Mutations of a minibinder against a DUF1579 domain-containing protein

The target was a DUF1579 domain-containing protein from Actinomycetes.

Target sequence: MSTPDDPRDASRLHRLAGRWATNGHVLADPPIPVLGFDTYDVFPGGHFLVHHIDVTVGDQPVRGIEIIGEPDPDGPAFLARSYDNTGSTELMRVEIVDTNTFHFTGGPQTATPATPADTETAAVRSTLTVAPDGASMTALWERSEDGTTWHPWMHIAFTKQ

Starting binder sequence: MKADREEQKEIKKEIRGMSDEEVEELKEFLKKTKLGKKYNYENWSREDLIFFLNFFLGYEVFKSFLESR

Structure prediction before any mutation:
Amino acid sequence: MSTPDDPRDASRLHRLAGRWATNGHVLADPPIPVLGFDTYDVFPGGHFLVHHIDVTVGDQPVRGIEIIGEPDPDGPAFLARSYDNTGSTELMRVEIVDTNTFHFTGGPQTATPATPADTETAAVRSTLTVAPDGASMTALWERSEDGTTWHPWMHIAFTKQ
Amino acid sequence: MKADREEQKEIKKEIRGMSDEEVEELKEFLKKTKLGKKYNYENWSREDLIFFLNFFLGYEVFKSFLESR
């Protein structure tokens, strides 16, 4: 058997593999639906997970690719790099908490000390939780302007196809 | 319409650089727009405003706000 709970074992990311029907909301008033599909494929070699995003947010199409699995040189996490249909790119970290729990963080990893107007202090985070049977998962996304006070932003449910 | 990458950068830069007073001015301006009347934004953060403008065709409205100041 493999050594369980090795934080550097990229094969643990494969838990997310599959085609998922996406049904969530941006937590606005009224809520804004997030609907479509998210697909995770294991890239040949087993070191990377390729995530294709194909959803709508309200009436706006969101298409993206996210590559997960580059080791974070400064810790046990993996890096996730994404590219979307507006030309935007993002870098996030993915920490594997256990077999069914994945912690994503993005934006500045620490609050800047001085001002809420500092454009580099905004942060996002989520815990992605896979149901024990692997047939569903959920993510609660949160944002922070100062790195210390966190506000719910989106709640996403995924159903394996 | 969703803002493109360069429009997103401008919206982010301008809103993140606003004082609390300027943020409230933007909210008051949005109350008067067709899109802004739909949402309850009293407690929105700067990041919520950025998201709303990026995803709901707010760039021209945002530009109008900047020009009106």

All structures and effects on binding described here came from computational prediction, not from laboratory measurement.

1. Predicted affinity after mutating the binder's glutamate 47 to glutamine, in helix 3, was maintained relative to the starting design. The residue stayed against target Ala122 but shifted its other packing and its backbone hydrogen bond from target Arg143 to Glu145, while binder Arg46 lost its bond to Glu145. The negative charge appeared dispensable, but the mutation was not kept.

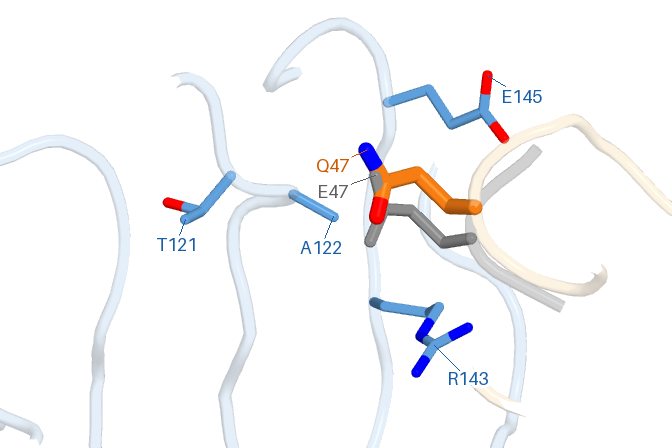
Glutamate 47 (gray, the old side chain) to glutamine (orange, the new one), with target Ala122, Arg143 and Glu145 in blue. In every panel, a dashed line is a polar contact in that particular model; the text follows the consensus of the predictions, so the two can differ.

2. For predicted binding, arginine 16 to isoleucine in helix 1 was harmful. Arg16 had rested against target Thr119 and hydrogen-bonded to its backbone, which a short hydrocarbon side chain cannot do. The candidate could not be placed reliably on the target and was dropped.

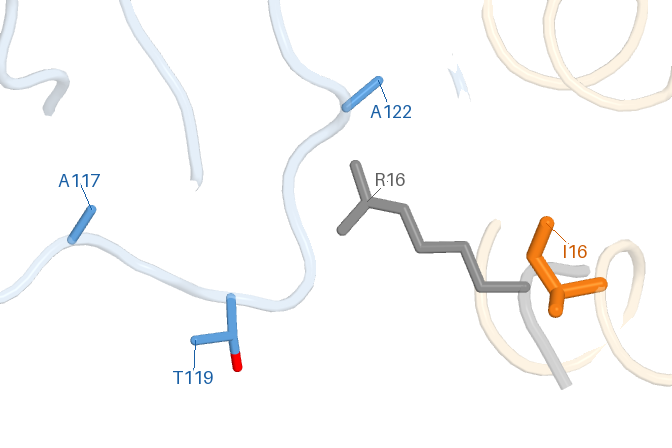
Arginine 16 to isoleucine, with target Ala117, Thr119 and Ala122.

3. It seemed that arginine 5 to glutamine, also in helix 1, left predicted affinity lower. Arg5 had lain against target Gly87 and Ser88, bonding to the Gly87 backbone and, through its own backbone, to that of Thr86. Glutamine may have lacked the reach or charge required, although no dependable bound structure emerged to show this. Arg5 stayed.

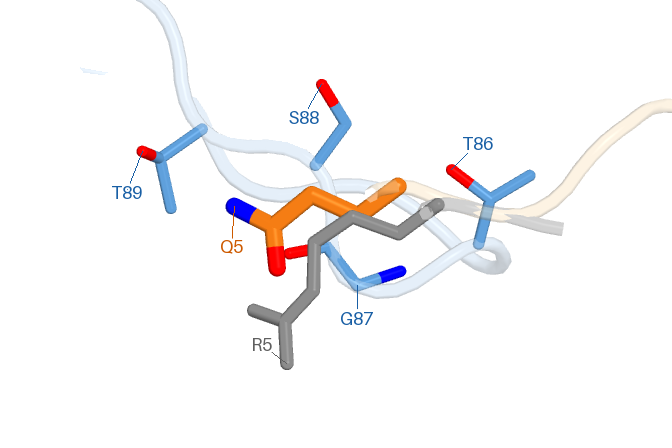
Arginine 5 to glutamine, with target Thr86, Gly87 and Ser88.

4. Following phenylalanine 56 to isoleucine in helix 3, computed affinity increased. Phe56 had touched target Ile32, whereas Ile56 reached both Ile32 and Val57. Binder Phe52 also settled against Ile32, while binder Phe55 lost contact with Val57. The smaller, branched side chain probably fitted these hydrophobic strand residues better, and this candidate became the best design so far.

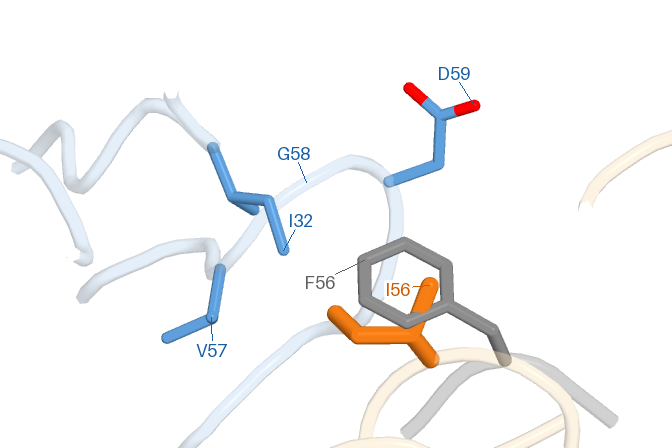
Phenylalanine 56 to isoleucine, with target Ile32 and Val57.

5. Arginine 5 to lysine was detrimental to modelled binding. Lys5 preserved the backbone pairing with target Thr86 and still touched Gly87, but lost the hydrogen bond to Gly87 and the contact with Ser88. Binder Lys2 also lost a bond to target Asn85. Positive charge alone was apparently no substitute for arginine's broad guanidinium group, so lysine was rejected.

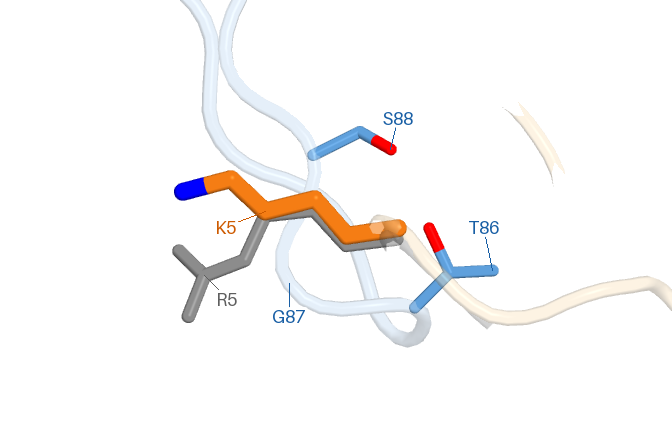
Arginine 5 to lysine, with target Thr86, Gly87 and Ser88.

6. Isoleucine 56 to leucine appeared to leave predicted affinity below that of the best design so far. Leu56 touched target Ile32 but not Val57, and binder Phe52 came away from Ile32. Since these side chains are isomers, shape probably mattered more than hydrophobicity alone. Ile56, which branches nearer the backbone, was retained.

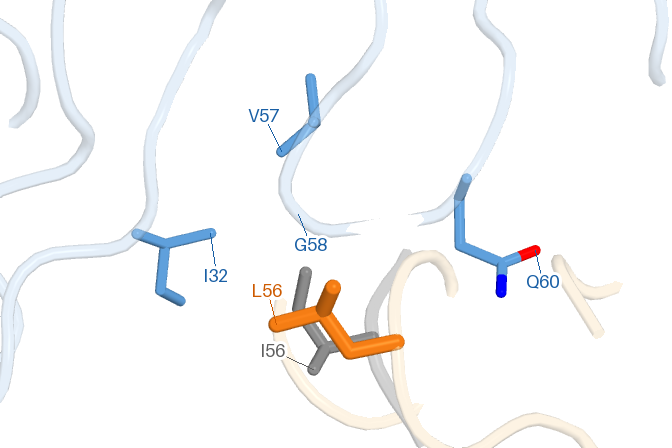
Isoleucine 56 to leucine, with target Ile32 and Val57.

7. With glutamine 8 to aspartate in helix 1, predicted affinity fell sharply. Gln8 had hydrogen-bonded to target Thr86 and Ser88. Aspartate is shorter, charged and unable to donate hydrogen bonds, any of which could have disrupted that arrangement. The candidate's position on the target was uncertain, and it was discarded.

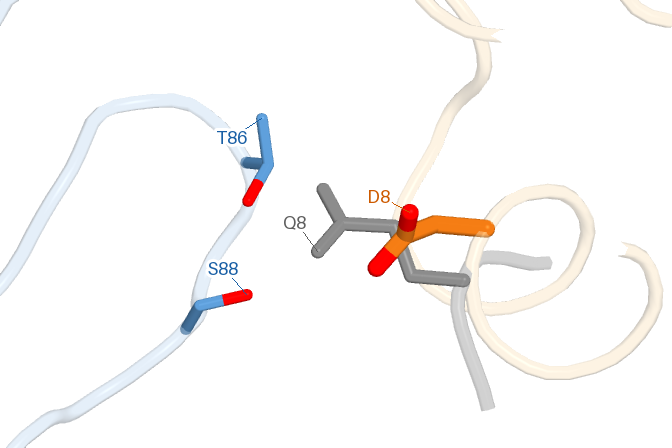
Glutamine 8 to aspartate, with target Thr86 and Ser88.

8. For computed binding, lysine 38 to arginine in a binder loop was inconsequential. Either side chain only grazed target Asp29 and Pro30, so exchanging one positive residue for another at this rim presumably altered little. Lys38 remained.

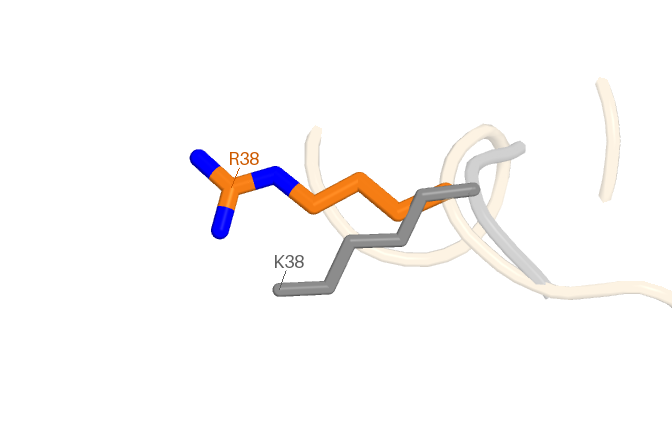
Lysine 38 to arginine, with no target residue near enough to be drawn.

9. It seemed that lysine 12 to arginine in helix 1 left predicted affinity higher. Lys12 had hydrogen-bonded to the backbone of target Glu120, yet Arg12 made no consistent contact with the target in this candidate. The contacts did not explain the gain. The mutation was carried forward alongside Ile56.

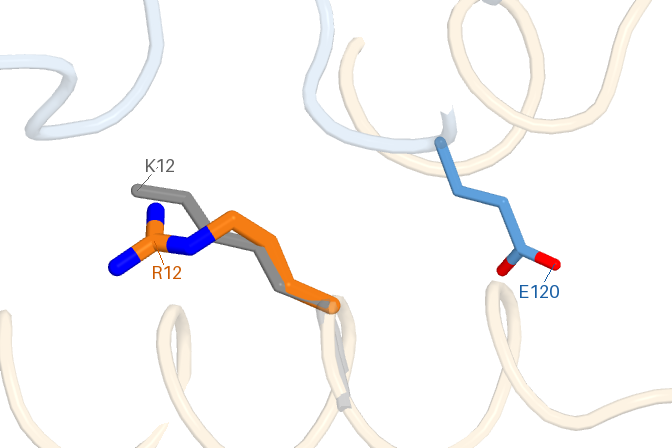
Lysine 12 to arginine, with target Glu120.

10. After serine 45 to asparagine, in the loop before helix 3, modelled affinity held steady. A hydrogen bond to target Glu145 gave way to simple packing against the same residue, suggesting that the bond was either minor or compensated for. The mutation was not adopted.

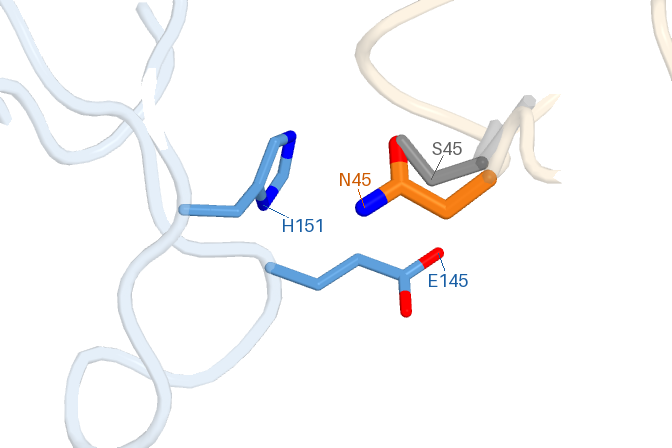
Serine 45 to asparagine, with target Glu145 and His151.

11. Glutamine 8 to methionine was unfavorable for predicted binding. Met8 leaned on target Thr86 without the hydrogen bonds to Thr86 and Ser88, and a new contact between binder Lys2 and target Gln60 did not make up the difference. Together with the aspartate result, this suggested that the site needed both length and a neutral polar tip. Gln8 was kept.

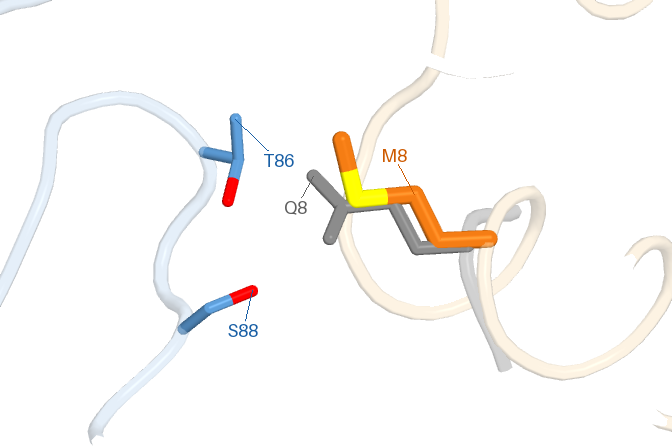
Glutamine 8 to methionine, with target Thr86 and Ser88.

12. Phenylalanine 51 to glutamine in helix 3 appeared to leave computed affinity far lower. The ring had nestled against target Val26 and Trp153, a nonpolar surface that a polar amide would probably cover poorly. No trustworthy bound arrangement was obtained, and the candidate was set aside.

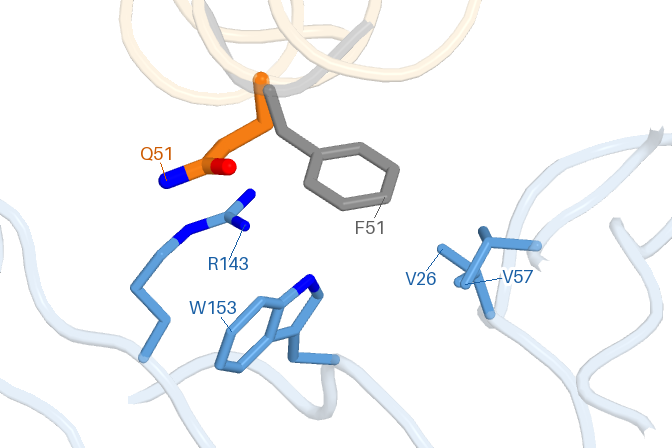
Phenylalanine 51 to glutamine, with target Val26, Val57, Arg143 and Trp153.

13. Following arginine 5 to asparagine, predicted affinity decreased. Asn5 bonded to the backbone of target Thr86 but no longer reached Gly87 or Ser88. Binder Lys2 moved from target Gln60 and Thr86 to Glu90 and Thr121, binder Met1 paired with the backbone of target Leu91, and binder Arg46 lost its bond to target Glu145. Like glutamine and lysine, asparagine seemed unable to reproduce arginine's hold on this stretch, so Arg5 stayed.

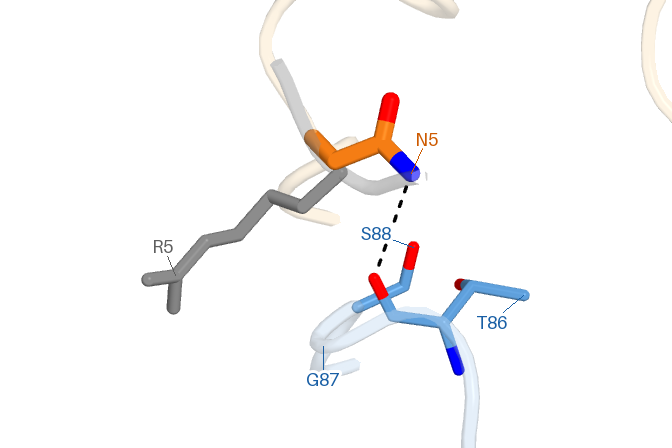
Arginine 5 to asparagine, with target Thr86, Gly87 and Ser88.

14. For modelled binding, lysine 2 to arginine in the N-terminal loop was beneficial. Arg2 kept the hydrogen bond to target Asn85 and the contact with Thr86, traded a backbone bond to Gln60 for packing against Gln60 and Val62, and formed a salt bridge with Asp84. Binder Arg12 and Phe55 also gained contacts with target Thr121 and Val62, respectively. Pairing guanidinium with carboxylate plausibly contributed, and Arg2 joined the best design so far.

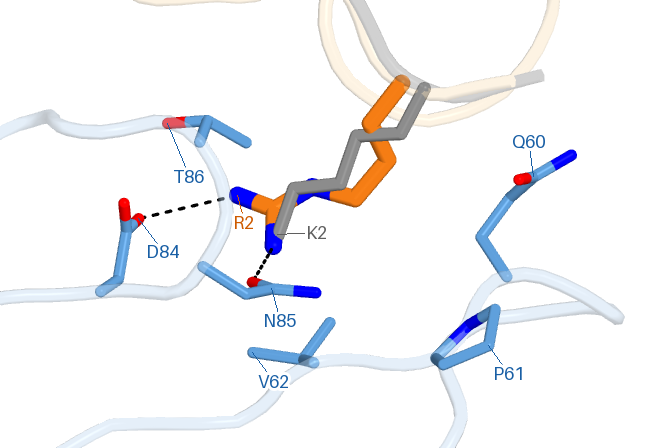
Lysine 2 to arginine, with target Gln60, Val62, Asp84, Asn85 and Thr86.

15. It seemed that glutamate 47 to tyrosine left expected affinity lower. Tyr47 still lay against target Arg143 and Glu145 and added Ala122, but the backbone hydrogen bond to Glu145 disappeared. Because neutral glutamine had been tolerated, the ring's bulk or the missing bond was a likelier cause than the lost charge. Glu47 was retained.

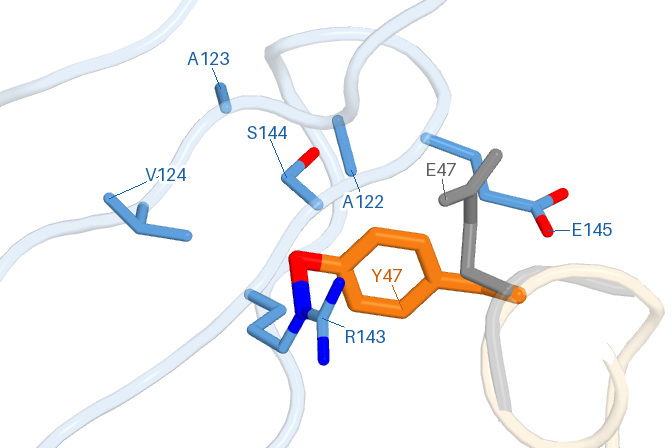
Glutamate 47 to tyrosine, with target Ala122, Arg143 and Glu145.

16. With phenylalanine 55 to valine in helix 3, predicted affinity rose. Phe55 had touched target Val57 and Val62, whereas Val55 touched only Val57, so the contacts alone did not account for the improvement. A compact side chain may have sat more comfortably against the target's strands. Val55 was carried forward.

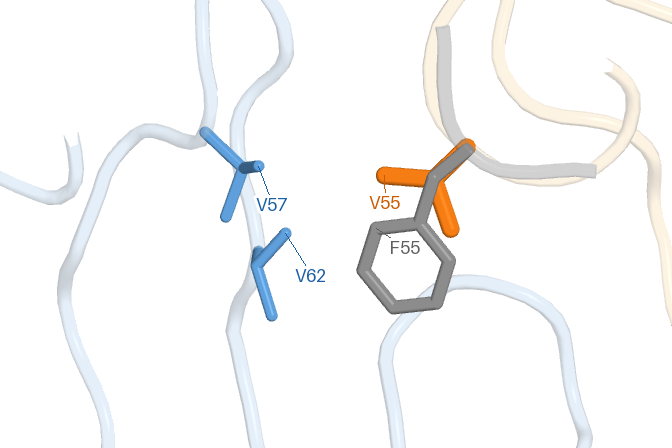
Phenylalanine 55 to valine, with target Val57 and Val62.

17. Aspartate 48 to alanine in helix 3 made little difference to computed binding. The salt bridge with target Arg143 vanished, leaving Ala48 only brushing Arg143 and Glu145, while binder Glu47 gained a backbone hydrogen bond to Glu145. The bridge may have been worth little, or the new bond may have offset its loss. Asp48 remained.

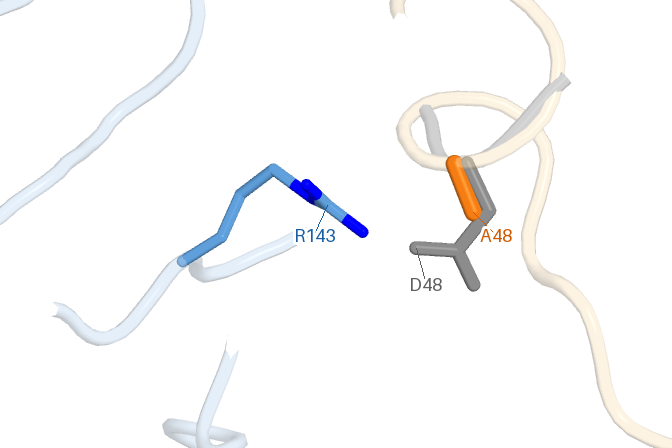
Aspartate 48 to alanine, with target Arg143.

18. Aspartate 4 to asparagine, in the N-terminal loop, appeared to leave predicted affinity where it was. Both residues made only glancing contact with target Thr86. A salt bridge formed elsewhere, between binder Arg12 and target Glu120, without evident benefit, and the mutation was not kept.

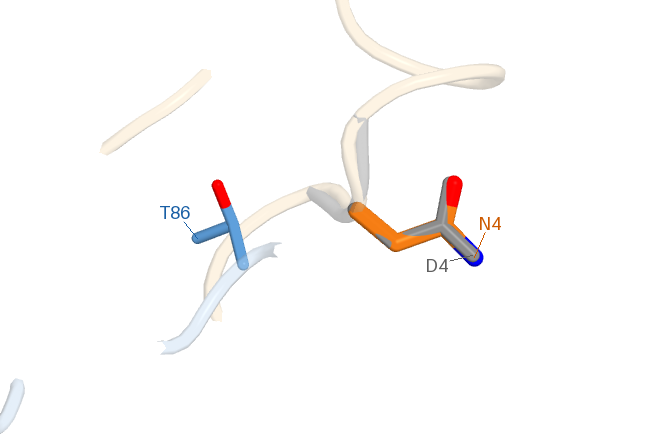
Aspartate 4 to asparagine, with target Thr86.

The best design overall was candidate 16, which combined lysine 2 to arginine, lysine 12 to arginine, phenylalanine 55 to valine and phenylalanine 56 to isoleucine. Its predicted binding was far better than that of the starting design, and its interface was modelled with confidence.

Final binder sequence: MRADREEQKEIRKEIRGMSDEEVEELKEFLKKTKLGKKYNYENWSREDLIFFLNVILGYEVFKSFLESR

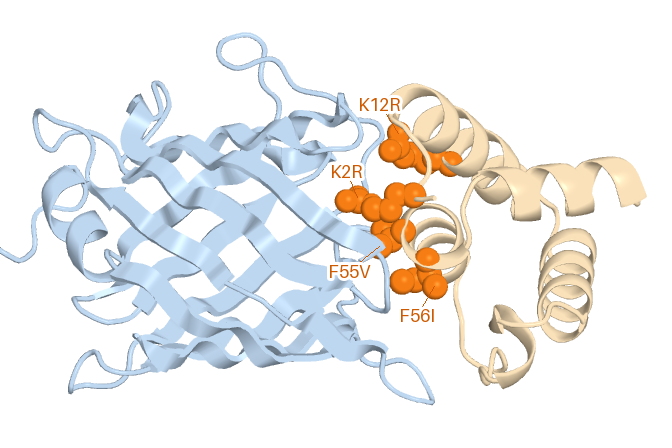
The final complex, with the target in pale blue, the binder in pale orange and the side chains that differ from the start as orange spheres.

Along the target's stretch from Asp84 to Ser88, the predictions favored long polar side chains on the binder: arginine at position 2 to pair with Asp84, arginine at 5 to engage the backbone around Gly87, and glutamine at 8 to bond with Thr86 and Ser88. Near the target loop containing Glu120, they preferred arginine at binder positions 12 and 16, though the reason at 12 was unclear.

On the target's hydrophobic strands, they favored binder Phe51 against Val26 and Trp153, and the compact, branched Val55 and Ile56 against Val57, with Ile56 and Phe52 covering target Ile32. Binder Tyr39 and Asn40 also met the target loop around Asp29, but were never varied.

The predictions argued most strongly against aspartate at binder position 8 and glutamine at 51. They also disfavored every replacement tried for Arg5, along with methionine at 8, isoleucine at 16, tyrosine at 47 and leucine at 56. The substitutions tried at 4, 38, 45 and 48, and glutamine at 47, were tolerated but brought no predicted gain.